# A nanobody against a BlaI/MecI/CopY family regulator

An arginine set among other arginines on an exposed helix is the landmark of this site, which extends over neighboring loops and strands. The target is a BlaI/MecI/CopY family transcriptional regulator from the PVC group of bacteria.

Target sequence: MDRCEPDKLSRRERQIMDLLFENKELSALDVQERMEDAPGYSAVRTMLRLLEEKGHVTHRTSGRKYLYTPVQSRRSASRGAMRRLLNTFFDNSAEQAIASLLDISSGKLNPEEYGRLSALIEKAKRR

Starting nanobody: QVQLQESGGGLVQPGGSLRLSCAASGTGSGLYNMGWYRQAPGKERELVASIDDDGETKYAESVEGRFTISRDNVKNTLYLQMNSLKPEDTAMYYCRDYVYYSWGQGTQVTVSS

Here is the predicted structure of the unmutated complex.
């Protein structure tokens, strides 16, 4: 079976992942009730099964229903996304990534924000 | 890209133990968010255990208390210690990297007399 990259989620699958990150655990009915322009229940169940096959969600049994959760916490997923960004665009260089962020933010940071950023850099140097 | 290679599978009697290894290599190959999955014949692949970059672990209900996930970032190797093995644990076991979404090729575990 072709294991497509997890980043190639459909728009509906992304909606489901967002709901799961916001609510930690949801049944398929909970997901359906929270989706905008929700598809039918069978379609929601199929999308949850596909997300699990792709490794994005897992479930546990609670009574007669499954409760679905993301495999990664939101924190863990965001750190992974940052590592991918560094690898893909910045040669795993934090310096290059930070330089790019500062270029994008030029003129948008106030002195207190610059001060906090400098403090973060100084803290990192002492480790 | 990260390349993953599992090893340590084999035939074991019920009640026995095995330790699976997953060696990571390639550009950006540090071990961060990782997991073990398994797939038995005729069944869908399921999460067995995961570990994040802070060391927090998660286990499937069916293996909790019997399996232990760990990693060694010096050797770039992920481990799954499997104790008190049951025939139901028979499956192809796969290593997964959640940062780069890589899968290993799998190692077979067979629990049988």
């Amino acid at each position: 079976m072709d294991r497509c990259e997890p980043d190639k989620l459909s728009r509906r699958e992304r909606q489901i992942m967002d709901l799961l990150f916001e609510n930690k655990e949801l049944s398929a009915l909970d997901v359906q009730e929270r989706m905008e322009d929700a598809p039918g229940y069978s379609a929601v169940r199929t999308m949850l099964r596909l997300l699990e096959e792709k490794g994005h969600v897992t479930h546990r049994t609670s009574g007669r229903k499954y409760l679905y959760t993301p495999v990664q916490s939101r924190r863990s997923a965001s750190r992974g996304a940052m590592r991918r960004l560094l690898n893909t665009f910045f040669d795993n260089s934090a310096e290059q990534a930070i330089a790019s962020l500062l270029d994008i933010s030029s003129g948008k940071l106030n002195p207190e924000e610059y001060g906090r950023l400098s403090a973060l850099i100084e803290k990192a140097k002492r480790r | 890209q990260v390349q993953l290679q599992e090893s340590g599978g084999g035939l074991v009697q019920p009640g026995g133990s095995l330790r699976l290894s997953c060696a990571a290599s390639g550009t950006g190959s540090g071990l961060y968010n990782m997991g073990w999955y398994r797939q038995a014949p005729g069944k869908e692949r399921e999460l067995v255990a995961s570990i994040d970059d802070d060391g927090e672990t998660k286990y499937a209900e069916s293996v909790e208390g019997r399996f232990t996930i760990s990693r060694d970032n010096v050797k770039n190797t992920l481990y799954l210690q499997m104790n008190s093995l049951k025939p139901e644990d028979t499956a192809m076991y796969y290593c997964r990297d959640y940062v780069y979404y890589s899968w290993g090729q799998g190692t077979q575990v067979t629990v049988s007399s």

Every gain, loss and tie here is estimated by computation, as is every structure, and none is measured. Each variant is compared with the parent sequence, the best design up to that point. Nanobody numbering is sequential and follows no antibody scheme.

## CDR2 and CDR3 along the basic helix

The first variant has tyrosine in place of Asp54, a CDR2 residue that forms a salt bridge with target Arg75. The prediction is about level. Tyrosine hydrogen-bonds to and lies against target Arg75 and Arg79, which may offset the lost charge pairing.

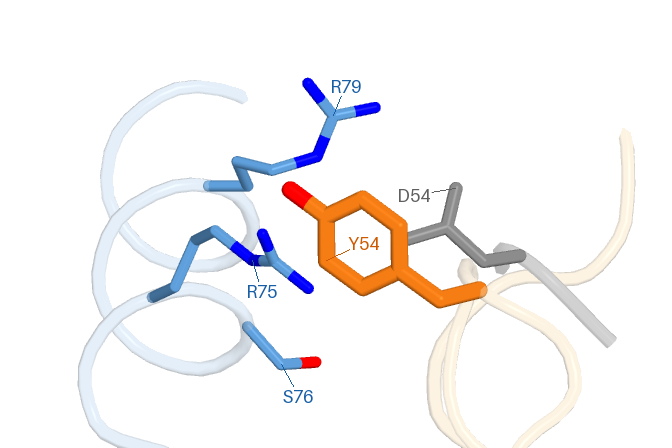
Tyrosine in place of Asp54 near target Arg75 and Arg79, with the old side chain gray, the new one orange and target residues blue. Throughout, dashed lines are the polar contacts of just the one model drawn; the text follows the consensus of the predictions, so the two can differ.

Next comes valine in place of Asp53, which bridges target Arg79 and Arg83. The predicted loss is large, and the nanobody no longer finds a reliable binding position. Valine cannot pair with either arginine, so the mutation probably removes an anchor.

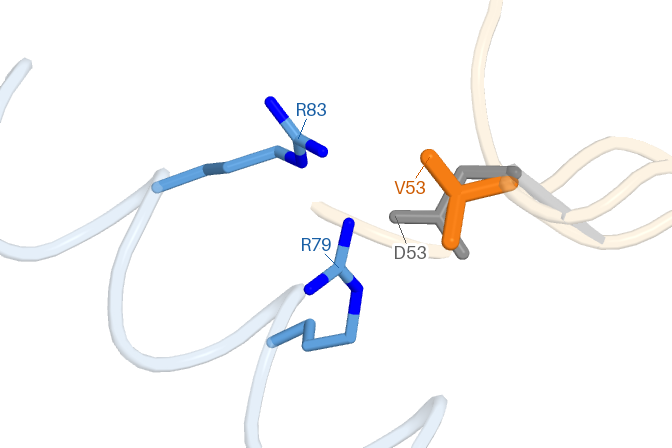
Valine in place of Asp53, overlaid on the parent's pose, with target Arg79 and Arg83.

In CDR3, arginine in place of Tyr101 replaces a ring that rests on target Asp7 and Arg84 and hydrogen-bonds to the latter. The computed effect is neutral. Arginine keeps both packing contacts, which apparently suffices despite the missing bond and the like charge of Arg84.

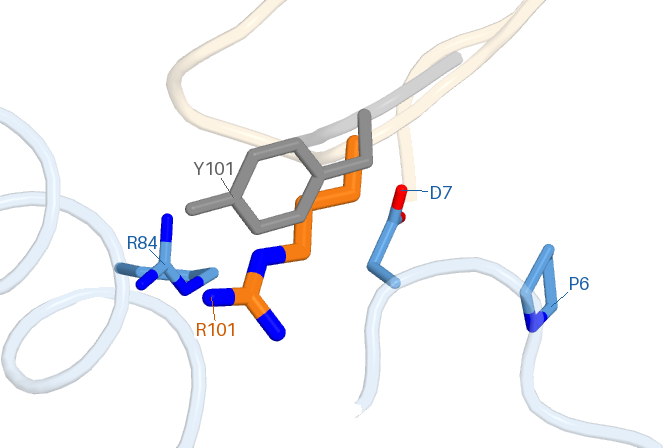
Arginine in place of Tyr101, with target Asp7 and Arg84.

Glutamate in place of Asp54 lengthens the acid paired with target Arg75. This variant comes out ahead in the prediction and becomes the parent sequence. Glutamate keeps the salt bridge and also packs against target Arg79. It seems to combine aspartate's charge with some of tyrosine's reach.

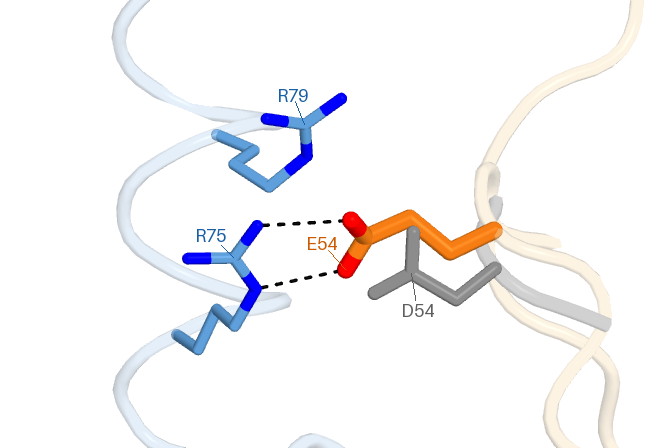
Glutamate in place of Asp54, with target Arg75 and Arg79.

## The loops beside the helix

Lysine in place of Arg96 alters a CDR3 residue that hydrogen-bonds to the backbone of target Lys54. Predicted binding is essentially unchanged. Lysine only grazes target Lys54 and Gly55, suggesting that the bond contributes little.

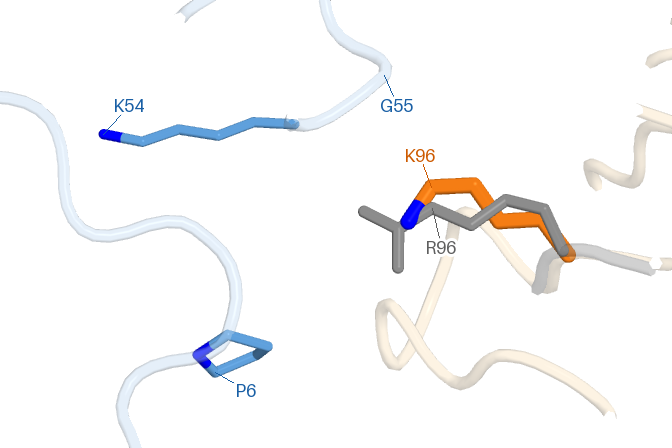
Lysine in place of Arg96, with target Lys54 and Gly55.

One variant combines phenylalanine in place of Tyr98 with isoleucine in place of Val99. The tyrosine packs against target Val71 and Gln72, while the valine sits on target Gly80 and makes a backbone hydrogen bond to Arg84. The pair ties with the parent in the prediction. These contacts persist and isoleucine also lies against target Arg83 and Arg84, but the nanobody's Tyr37 loses its bond to the backbone of target Gly55. The changes may cancel.

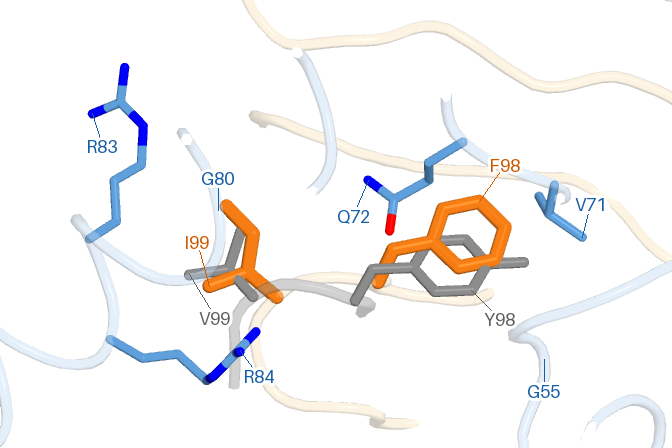
Phenylalanine in place of Tyr98 and isoleucine in place of Val99, with target Val71, Gln72, Gly80, Arg83 and Arg84.

Arginine in place of Ser50 puts a long side chain where CDR2 only brushes target Val71. It is computed to be unfavorable. Arginine packs on Val71 and bonds to its backbone, but the nanobody's Lys58 loses its backbone partners, target Pro70 and Val71. The two basic side chains probably compete for this spot.

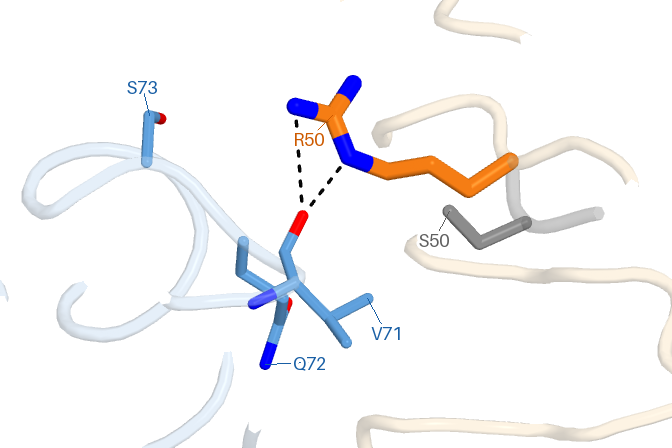
Arginine in place of Ser50, with target Val71, Gln72 and Ser73.

Serine in place of Asp52 arrives together with phenylalanine in place of Tyr100. The aspartate hardly meets target Ser76, and the tyrosine rests on target Arg84 and Asn87. The result is a predicted gain, and both mutations join the parent sequence. The two positions keep the same contacts, while the nanobody's Lys58 loses its bond to target Val71. Nothing in this explains the gain, and neither mutation can be credited alone.

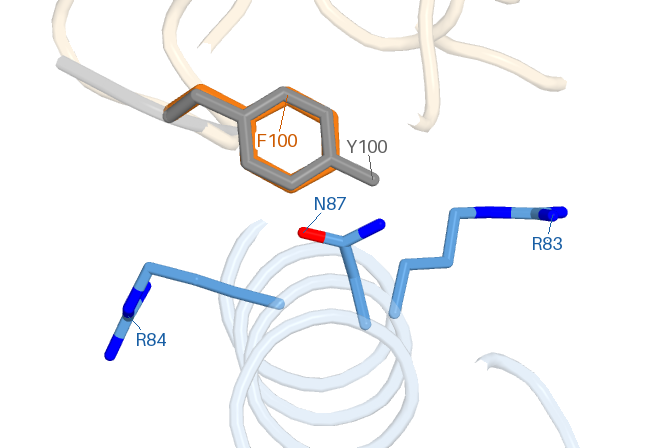
Phenylalanine in place of Tyr100, with target Arg83, Arg84 and Asn87.

## The helix face from Ser76 to Arg84

Serine in place of Asn33 shortens a CDR1 residue that touches target Gln72 and hydrogen-bonds to the backbone of target Ser76. This is predicted to impair binding. Serine seems too short to engage either properly. The nanobody's Glu54 also loses a salt bridge that it makes to target Arg79 in the parent.

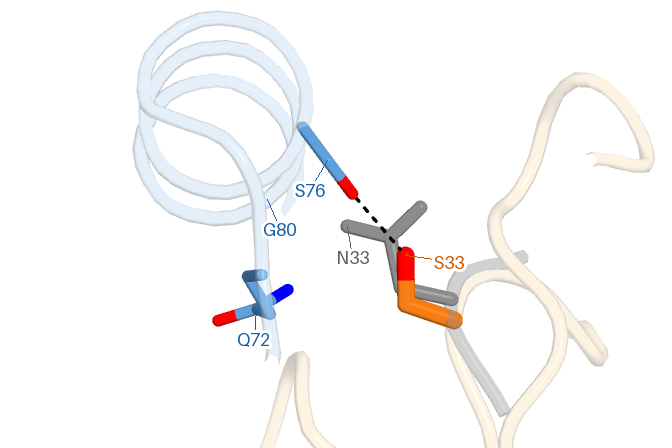
Serine in place of Asn33, with target Gln72, Ser76 and Gly80.

Alanine in place of Val99 trims a side chain now lying against target Gly80, Arg83 and Arg84. The variant comes out behind in the prediction. Alanine makes a backbone bond to Arg84 but none of the packing, and the bridge from nanobody Glu54 to target Arg79 again disappears. Glycine leaves an open patch on the helix, which a methyl group probably cannot cover.

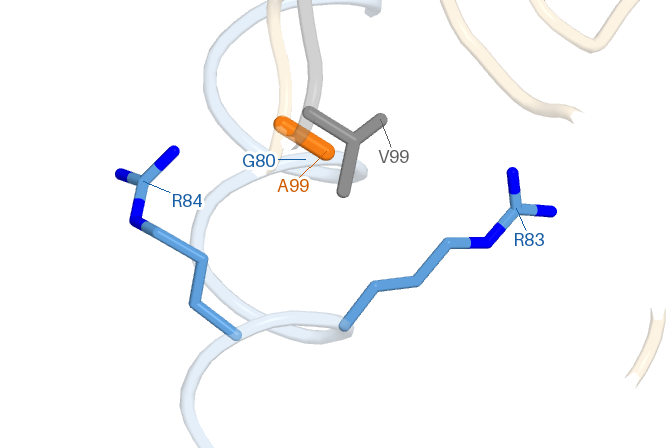
Alanine in place of Val99, with target Gly80, Arg83 and Arg84.

Proline in place of Asp53 replaces the acid that packs on target Arg79 and pairs with both it and Arg83. Predicted binding falls sharply. Proline makes no lasting contact, and the nanobody's Asn33 loses its bond to the backbone of target Ser76. Beyond removing the charge, the rigid ring may distort CDR2.

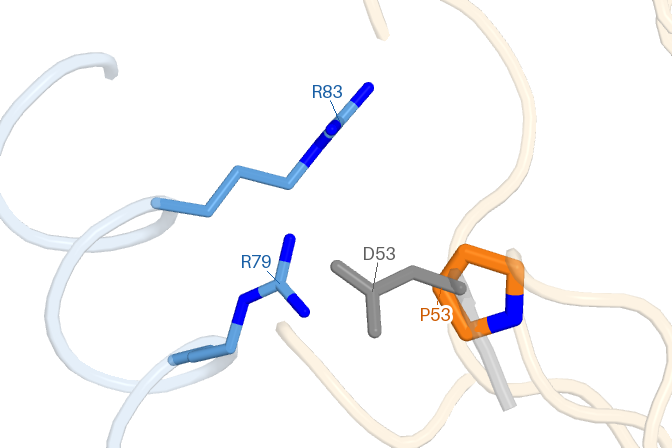
Proline in place of Asp53, with target Arg79 and Arg83.

## The rim and the center of the site

Aspartate in place of Arg96 reverses the charge of the residue bonded to the backbone of target Lys54. The prediction shows no real difference. Aspartate instead forms a salt bridge with target Arg3, so this position appears to accept either charge.

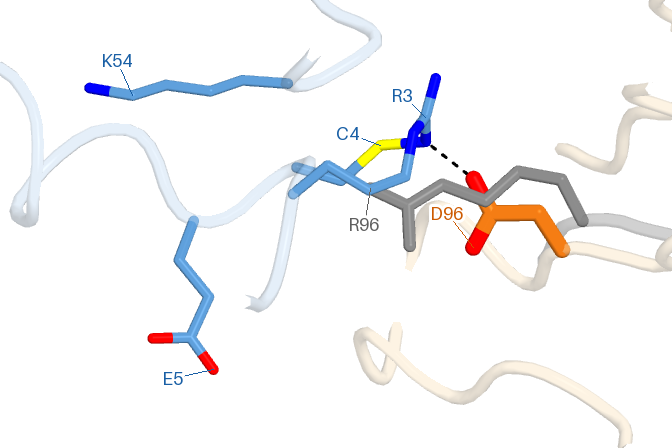
Aspartate in place of Arg96, with target Arg3 and Lys54.

Glutamate in place of Asp53 is paired with isoleucine in place of Val99. The aspartate bridges target Arg79 and Arg83, and the valine covers target Gly80, Arg83 and Arg84. Together the mutations are computed to be strongly unfavorable. Both salt bridges survive, but positions 53 and 54 stop packing on Arg79, and isoleucine leaves Gly80. Because isoleucine was tolerated in an earlier pair, the longer acid is the likelier cause, though this variant does not isolate it.

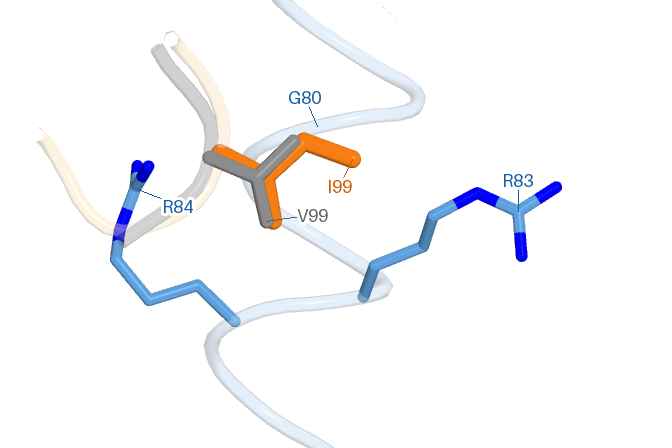
Isoleucine in place of Val99, with target Gly80, Arg83 and Arg84.

Leucine in place of Thr27 and arginine in place of Glu56 change two peripheral residues. The CDR1 threonine skims target Asn87, and the CDR2 glutamate skims target Ser73 and Ser76. A large predicted loss follows. Neither new residue holds a contact, and the nanobody's Glu54 stops packing on target Arg79. Added positive charge near the basic helix could be responsible, but the contacts do not account for so large a drop.

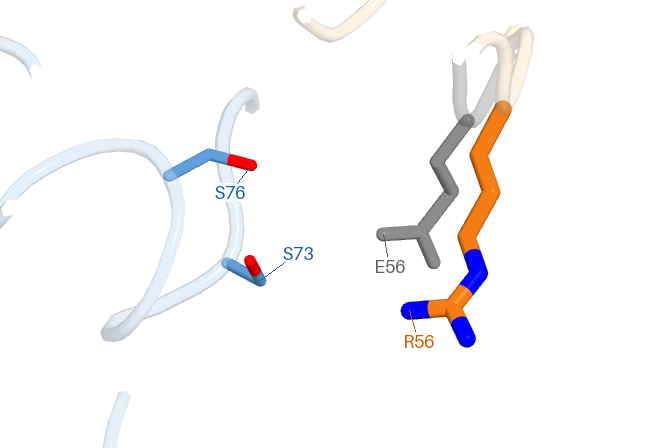
Arginine in place of Glu56, with target Ser73 and Ser76.

Another CDR3 variant has glutamate in place of Val99 and tryptophan in place of Phe100. Valine lies on target Gly80, Arg83 and Arg84, and phenylalanine on Arg84 and Asn87. The computed outcome is a draw. Glutamate still covers Gly80 and adds a salt bridge to Arg83, while tryptophan keeps the ring's contacts. The nanobody's Tyr101 loses its hydrogen bond to target Arg84, perhaps offsetting the new bridge.

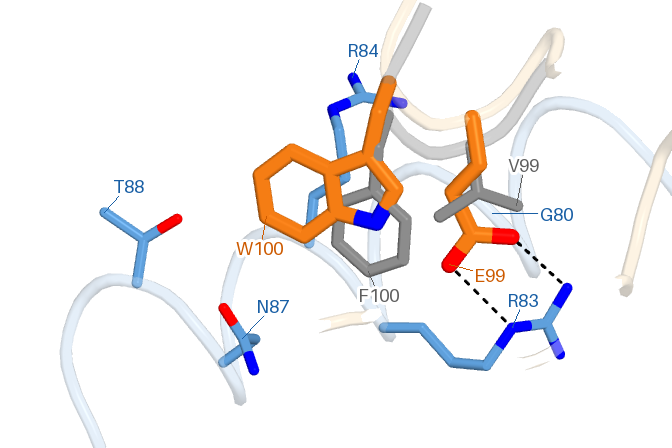
Glutamate in place of Val99 and tryptophan in place of Phe100, with target Gly80, Arg83, Arg84 and Asn87.

Leucine in place of Tyr98 removes a ring that spans target Gly55, Val71 and Gln72. The mutation is predicted to improve binding and is kept. Leucine packs only on Gln72, but the nanobody's Asn33 gains hydrogen bonds to target Gln72 and Ser76, and its Arg45 gains a backbone bond to target Glu53. A smaller side chain may let these neighbors settle into better positions.

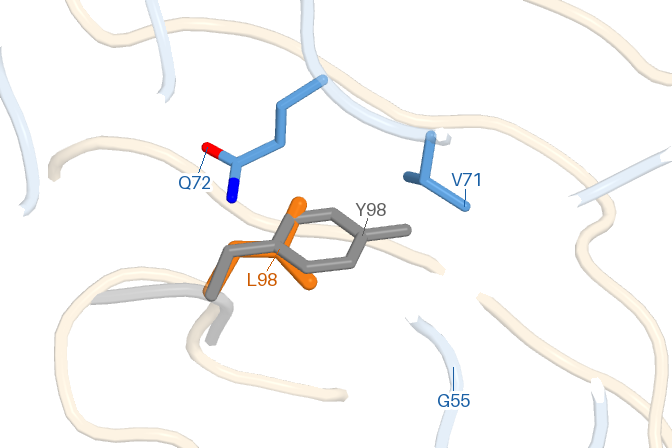
Leucine in place of Tyr98, with target Gly55, Val71 and Gln72.

## The whole interface

That last variant is the best overall. It carries Ser52, Glu54, Leu98 and Phe100, has a confidently modelled interface, and comes out far ahead of the starting nanobody in the prediction.

Final sequence: QVQLQESGGGLVQPGGSLRLSCAASGTGSGLYNMGWYRQAPGKERELVASISDEGETKYAESVEGRFTISRDNVKNTLYLQMNSLKPEDTAMYYCRDLVFYSWGQGTQVTVSS

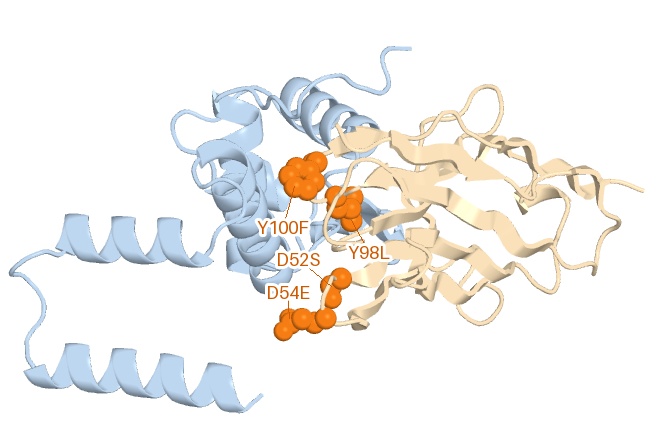
The final complex, with the target pale blue, the nanobody pale orange and the side chains that differ from the start as orange spheres.

Above all, the predictions favor acids in CDR2 facing the target's arginines: aspartate at 53 for Arg79 and Arg83, and the longer glutamate at 54 for Arg75 and Arg79. They also favor asparagine at 33 to bond with target Gln72 and Ser76, leucine over tyrosine at 98, and more bulk than alanine at 99 to cover target Gly80. Every residue tried at 100 is aromatic and rests on target Arg84 and Asn87, and phenylalanine is carried forward together with Ser52. Positions 96 and 101 appear tolerant.

The predictions disfavor valine or proline at 53, shortening residue 33 or 99, and arginine at 50. Glutamate at 53 and arginine at 56 are also suspect, although each appears only alongside another mutation.